Interviewer: The target is a VapC family toxin of a type II toxin-antitoxin system, from an Acidobacteriota bacterium: MNDKVFADTLYWVAVLNLKDQWHRQAVETRKLLGEIKIVTTETILIDVLNYFSEYGSLARKSAVDAVRTIMTDEEVEYLPHKSETFSAALDFYEKRLDKGYSLTDCVSMLTIKNLGLQEILTHDNHFEQESLTILL

The starting nanobody, numbered sequentially, is: DVQLVESGGGLVQPGGSLRLSCAASGDIFSINIMGWYRQAPGKQRELVATIMSAGYTNYADSVKGRFTISRDNAKNTVYLQMNSLRPEDTAVYYCNAALLGGGGEADDYWGQGTLVTVSS

Backbone model:
Amino acid sequence: MNDKVFADTLYWVAVLNLKDQWHRQAVETRKLLGEIKIVTTETILIDVLNYFSEYGSLARKSAVDAVRTIMTDEEVEYLPHKSETFSAALDFYEKRLDKGYSLTDCVSMLTIKNLGLQEILTHDNHFEQESLTILL
Amino acid sequence: DVQLVESGGGLVQPGGSLRLSCAASGDIFSINIMGWYRQAPGKQRELVATIMSAGYTNYADSVKGRFTISRDNAKNTVYLQMNSLRPEDTAVYYCNAALLGGGGEADDYWGQGTLVTVSS
Repeated sequence: MNDKVFADTLYWVAVLNLKDQWHRQAVETRKLLGEIKIVTTETILIDVLNYFSEYGSLARKSAVDAVRTIMTDEEVEYLPHKSETFSAALDFYEKRLDKGYSLTDCVSMLTIKNLGLQEILTHDNHFEQESLTILL
Repeated sequence: DVQLVESGGGLVQPGGSLRLSCAASGDIFSINIMGWYRQAPGKQRELVATIMSAGYTNYADSVKGRFTISRDNAKNTVYLQMNSLRPEDTAVYYCNAALLGGGGEADDYWGQGTLVTVSS
């Protein structure tokens, strides 16, 4: 039984932003999963901070505090970026030019597959196109 | 605008326990991260623990295993259960709330502080 799920940018943003239409579902889904490891990557956390770059200083400060909490939580497996990650994701991006995937999506898709995971906390339907199970 | 009210501080003997509470009121739609900091005399304010609305937590190494942060989202209240208290835990404990995605103020919010004294 696989006790890990991947979390992408849309999950973290939904959890962090009370006005996000997915906020309630993200919090409730996480609660229903119980004791489980949440896998996320440095690329995802960069994406979270970039999402809040156009917000005011309070929201941006809160995003920093959240990222630090995510990086240190014992139930979160944080994966740092490696140069091989970029190269592999770029190759995958080239093989899916018809799909509209961002490079961040490609990093996530490869990471999920390389770790043998199936489930991802996201509402981004792109992941279903790669036969992954979205949970939001 | 958000107001934070701490309670539960006091005098306790080494090895004892206290439970701090921090109730948030006001424009609370965006309280995403709450936490506890402490400041001992002559020291800088330091992180004790944080908790996100989804339950992710962080603890300072000095309190891991002894302190537990928890949150009641329905009451917008955060708790700090402090067990196995030591004299070095003596400090003023401050509640902090960070707003994200709301129509709030530009900065985070702090309570007035509650004194915890661990002494024979």

Designer: All structures and binding effects here are computed, with none measured in a laboratory.

Interviewer: The first trial is F29S+G101L+G104K. Binder F29 in CDR1 grazes target L18. In CDR3, G101 brushes target N17, K19 and Y55, while G104 has no lasting contact.

Designer: Predicted binding is reduced, with no reliable pose. Replacing glycines may restrict the loop, but no change is isolated. The starting design remains the template.

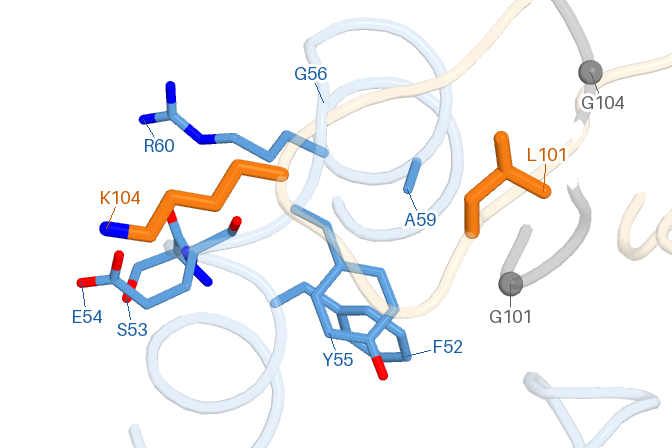
G101L+G104K overlaid on the earlier pose near target F52 and Y55, with old side chains gray, new ones orange and target residues blue. Dashes in these pictures mark polar contacts in a single prediction; the text goes by what most predictions agree on, which may be fewer bonds.

Interviewer: What about Y56L+L100F+D108L? Binder Y56 in CDR2 hydrogen-bonds to target Y11 and R30 and lies against W12, I38, D73 and V76. In CDR3, L100 meets target L16, F52, A59 and S62, and D108 meets L58.

Designer: It ranks worse, and its placement is uncertain. Leucine may fill the aromatic site at 56 poorly, though either other change could matter.

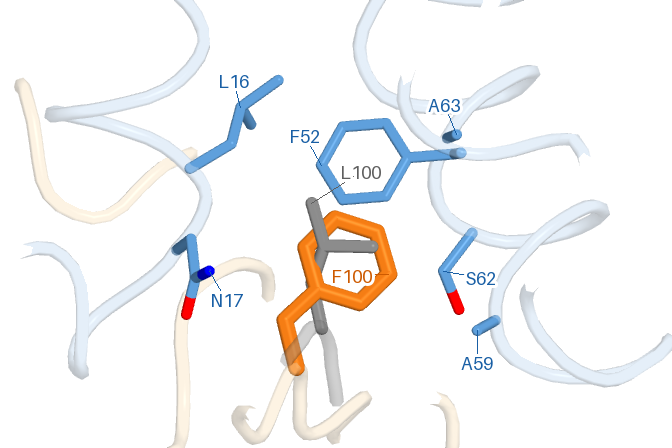
L100F beside target L16, F52, A59 and S62.

Interviewer: And L99V+L100I+E105Y, all in CDR3? Besides L100's contacts, binder L99 skims target S62, and E105 holds nothing steadily.

Designer: This comes out behind in the prediction, without a clear pose. Branching near the backbone at 99 and 100 might distort the loop.

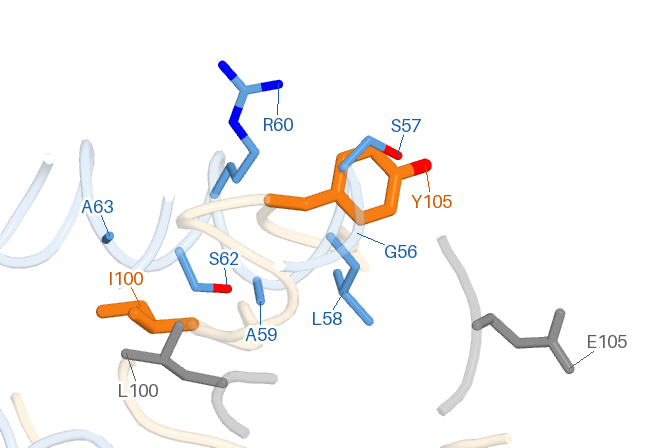
L100I+E105Y overlaid on the earlier pose near target L58, A59 and S62.

Interviewer: Next is S30G+A98P+D108H. Binder S30 in CDR1 grazes target L18, A98 in CDR3 grazes S62, and D108 rests on L58.

Designer: Predicted binding is improved, making this the template. G30 forms a backbone hydrogen bond with target L18, H108 adds a bond to S62, and P98 still only grazes S62. Binder I31 takes over target L16 and F52 from L100 and reaches A59, while N32 loses its bond to L16. Proline may stiffen CDR3, but the credit is shared.

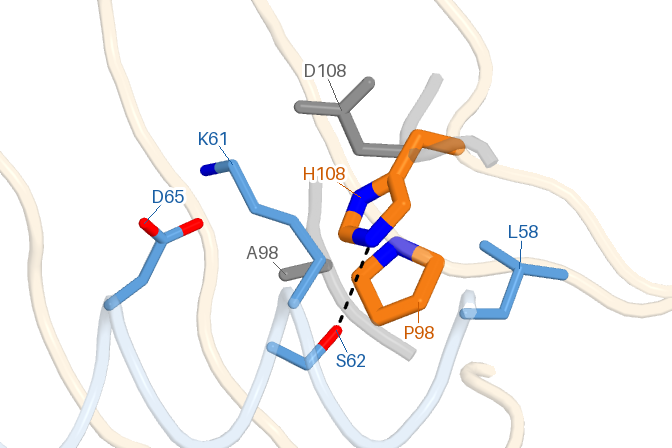
A98P+D108H near target L58, K61 and S62.

Interviewer: How about Y56F+N58G+D107E? Y56 retains its contacts, N58 in CDR2 touches target T69 and hydrogen-bonds to T72, and D107 in CDR3 skims L58.

Designer: Predicted binding is essentially unchanged, so the template stays. F56 keeps the aromatic packing without the hydrogen bonds, G58 largely releases both threonines, and E107 remains peripheral. Gains and losses may cancel.

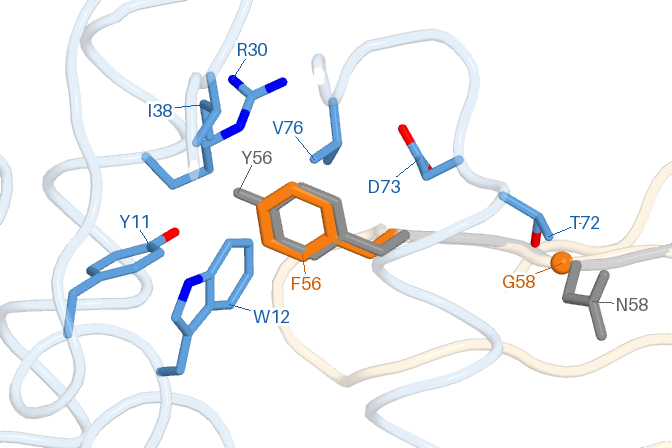
Y56F+N58G among target Y11, W12, R30 and T72.

Interviewer: And Y56F alone, removing the hydroxyl that bonds to target Y11 and R30?

Designer: It ranks far worse, with no dependable pose. The hydroxyl seems important in this template, yet its loss was tolerated alongside N58G+D107E, so context apparently matters.

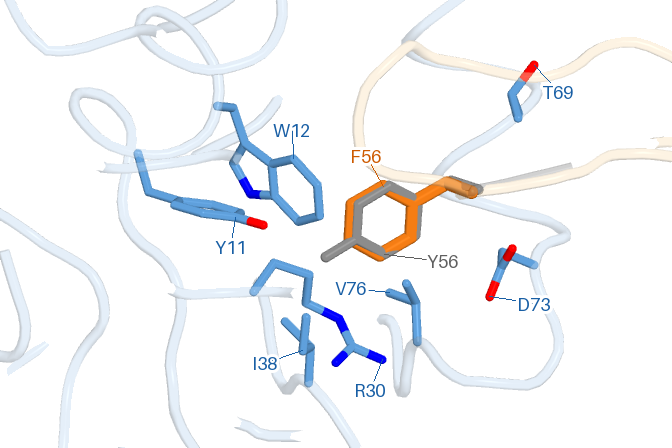
Y56F near target Y11, W12 and R30.

Interviewer: Then Y56H+A106P, changing that tyrosine and a CDR3 alanine resting on target L58?

Designer: The pair is predicted to destabilize the complex greatly, leaving its arrangement unclear. Histidine is smaller and more polar, perhaps unsuited to target W12 and V76, and proline could bend CDR3.

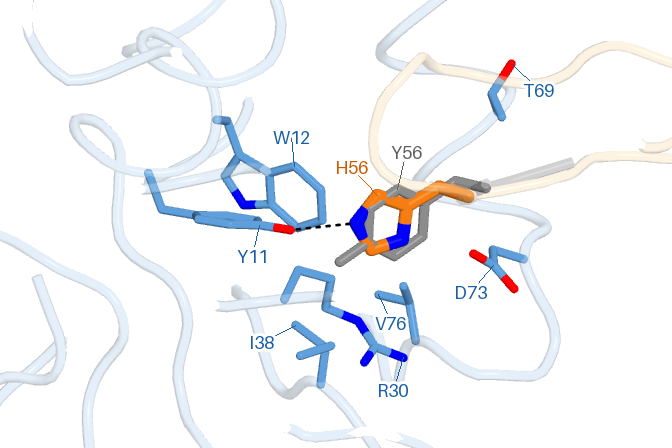
Y56H near target Y11, W12 and V76.

Interviewer: What of N58D+A106L? Binder N58 contacts target T69 and T72, and A106 contacts L58.

Designer: Predicted binding is sharply reduced, and no convincing pose emerges. Aspartate could be repelled by target D73, or leucine could crowd L58.

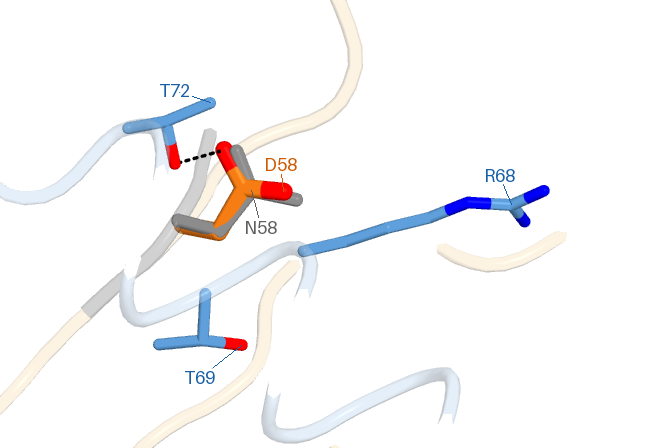
N58D beside target R68, T69 and T72.

Interviewer: Next comes G30S+M52L+H108D. Binder G30 bonds to target L18, M52 in CDR2 lies against L16, T69 and I70, and H108 touches L58 and bonds to S62.

Designer: It comes out ahead in the prediction and becomes the template. L52 keeps methionine's partners and adds target A66, which binder I33 releases. The restored S30 and D108 make only faint contacts, so G30 and H108 look dispensable. Leucine, being less flexible, may suit this largely nonpolar patch.

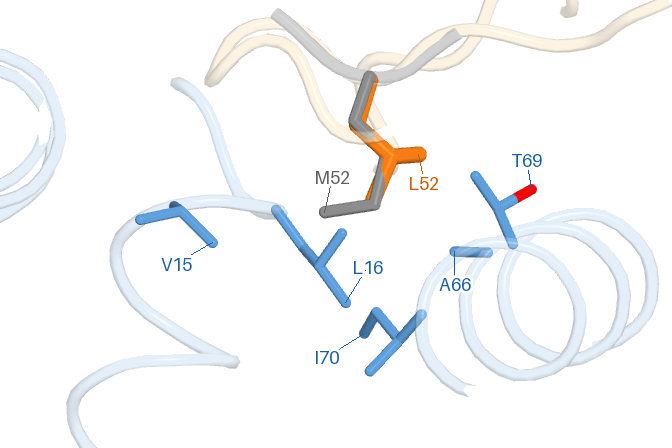
M52L among target L16, A66, T69 and I70.

Interviewer: And N32W+I33R+L52S? In CDR1, N32 brushes target L16 and L18, and I33 meets S62 and D65. L52 occupies the patch just described.

Designer: These are predicted to impair binding severely, with no trustworthy placement. Serine probably leaves the patch uncovered, and the bulkier CDR1 residues may not fit.

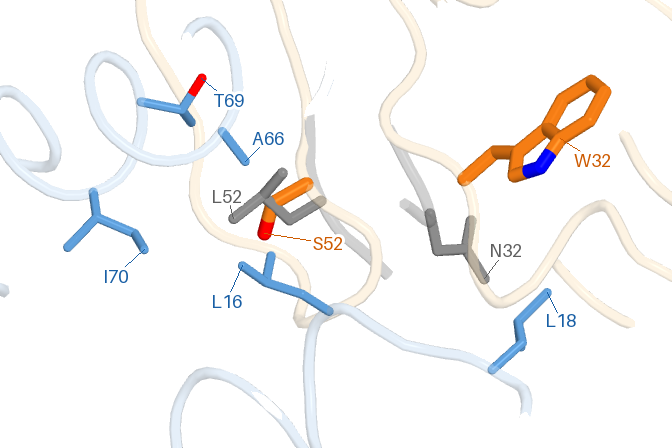
N32W+L52S overlaid on the earlier pose near target L16, L18 and A66.

Interviewer: What about T50Y+S53T+Y56H in CDR2? T50 hydrogen-bonds to target T69, S53 to the V15 backbone, and Y56 to Y11 and R30.

Designer: It falls far behind in the prediction, its pose unresolved. All these bonds are put at risk, and tyrosine may be too large at 50.

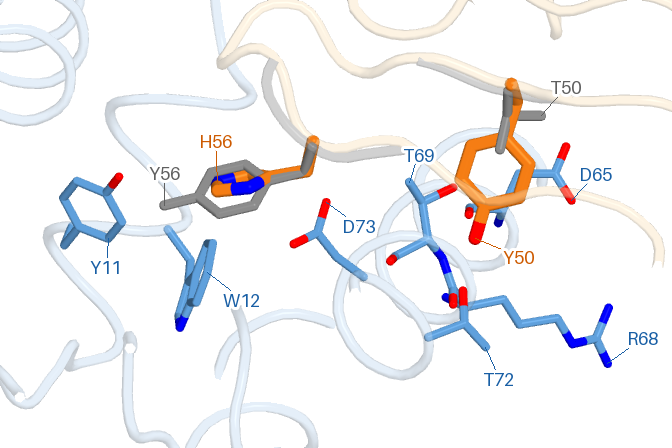
T50Y+Y56H overlaid on the earlier pose near target Y11, W12 and T69.

Interviewer: And S30V+Y56R? Binder S30 skims target L16, N17 and L18, while Y56 also rests against W12, D73 and V76.

Designer: This ranks much worse, again without a settled pose. Arginine might pair with target D73, but probably replaces the ring's packing poorly. Valine's role is unclear.

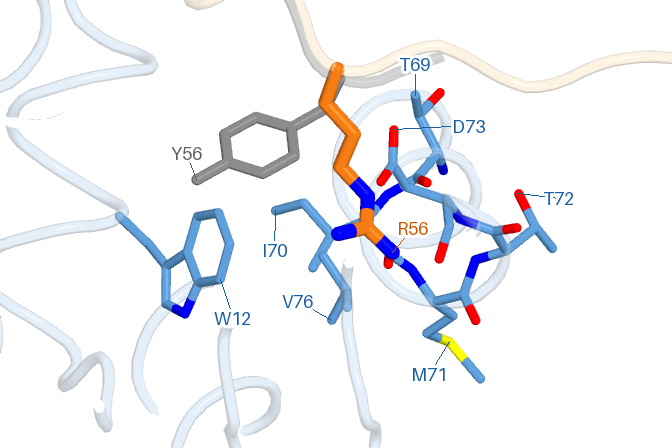
Y56R overlaid on the earlier pose near target W12, D73 and V76.

Interviewer: What does F29L do? Binder F29 now lies against target L58 and A59.

Designer: Predicted binding is about the same, and the template stands. L29 makes no lasting contact and the pose shifts. Binder I31 loses target F52 and S62, and P98 loses L58. Possibly compensating, N32 bonds to the target L16 backbone, A54 reaches R30 and Y56 reaches I38.

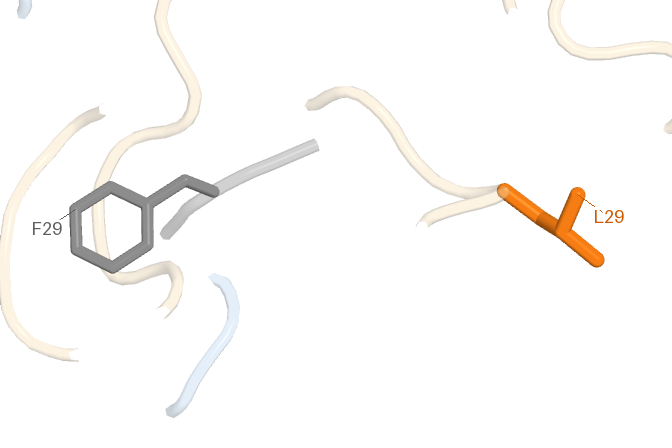
F29L with the old binder overlaid on the new pose, and no target residue near enough to draw.

Interviewer: And N58G alone, where the asparagine touches target T69 and bonds to T72?

Designer: It is predicted to stabilize the complex and joins the template. G58 hardly reaches either threonine, but binder Y56 gains packing against target Y11. Removing the side chain may let CDR2 settle better, outweighing the lost bond.

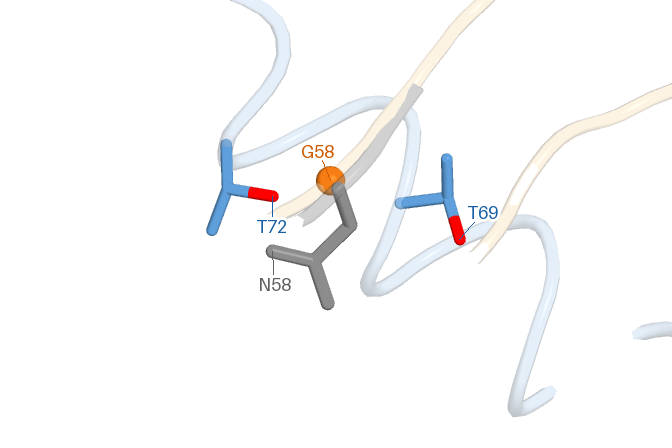
N58G beside target T69 and T72.

Interviewer: Now Y56F+D107G? Y56 bonds to target Y11 and lies against it, W12, D73 and V76. D107 grazes L58.

Designer: Predicted binding is improved, and both changes are kept. F56 gives up the bond but adds target I38, while G107 stays peripheral. Binder I31 gains target L16 and Y55 and trades packing on S62 for a backbone bond. I28 loses target L18, and L52 loses L16. Both trials that tolerate F56 contain G58, which may help seat the ring, although both also change 107.

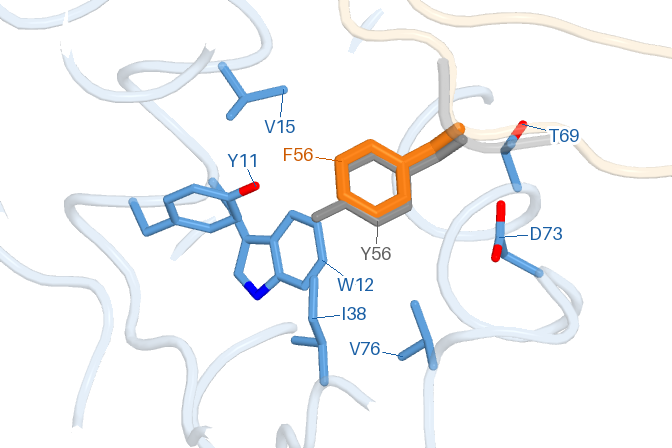
Y56F among target Y11, W12, I38 and V76.

Interviewer: What about T50V+G58S? Binder T50 bonds to target T69, and G58 skims T69 and T72.

Designer: Predicted binding is greatly reduced. Valine has no hydroxyl and scarcely meets target T69, whereas S58 touches T69 and bonds to T72. Binder F56 loses target Y11, and I31 loses L16 and Y55, though I31 regains packing on S62 and I28 on L18. The missing threonine bond, a side chain at 58, or both could be responsible.

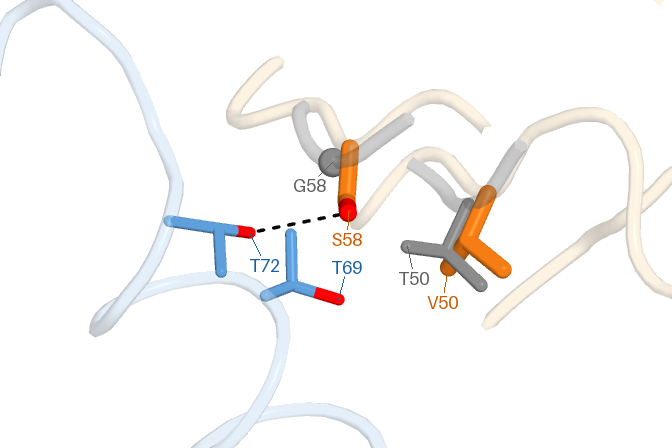
T50V+G58S beside target T69 and T72.

Interviewer: And F29L+G58V+G107V? F29 rests on target L58 and A59, G58 skims the threonines, and G107 skims L58.

Designer: It ranks far worse, with no credible pose. F29L was neutral in an earlier template, so suspicion falls on the valines, which may crowd sites suited to glycine.

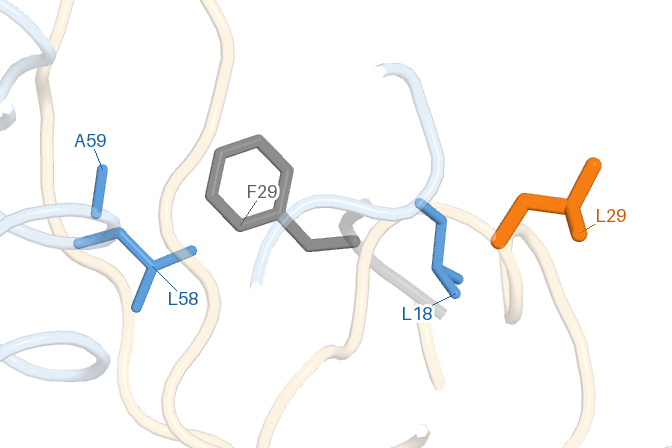
F29L overlaid on the earlier pose near target L18, L58 and A59.

Interviewer: Which design is best overall?

Designer: The one carrying M52L+Y56F+N58G+A98P+D107G, which has a confidently modelled interface and far better predicted binding than the start: DVQLVESGGGLVQPGGSLRLSCAASGDIFSINIMGWYRQAPGKQRELVATILSAGFTGYADSVKGRFTISRDNAKNTVYLQMNSLRPEDTAVYYCNAPLLGGGGEAGDYWGQGTLVTVSS

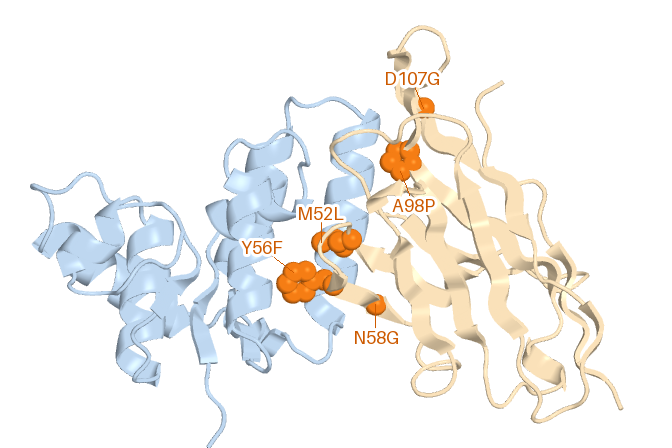
The final complex, with the target pale blue, the binder pale orange and side chains differing from the start as orange spheres.

Interviewer: What does this target want from a binder?

Designer: The predictions favor nonpolar packing supported by well-placed hydrogen bonds. In CDR2, they prefer a six-membered aromatic ring at 56 against target Y11, W12, I38, D73 and V76, with phenylalanine tolerated only alongside glycine at 58 and a change at 107. They also favor leucine at 52 against target A66 and T69, threonine at 50 bonding to T69, and T57's backbone bond to D73.

In CDR1, I31 covers target L16, F52, Y55 and A59, F29 meets L58 and A59, and S30's backbone bonds to L18. In CDR3, P98 rests on target L58, while N96 and D108 engage K61.

The predictions disfavor designs with leucine, histidine or arginine at 56, serine at 52, no small hydroxyl side chain at 50, or aspartate, serine or valine at 58. Those warnings all come from combined changes, so each is tentative.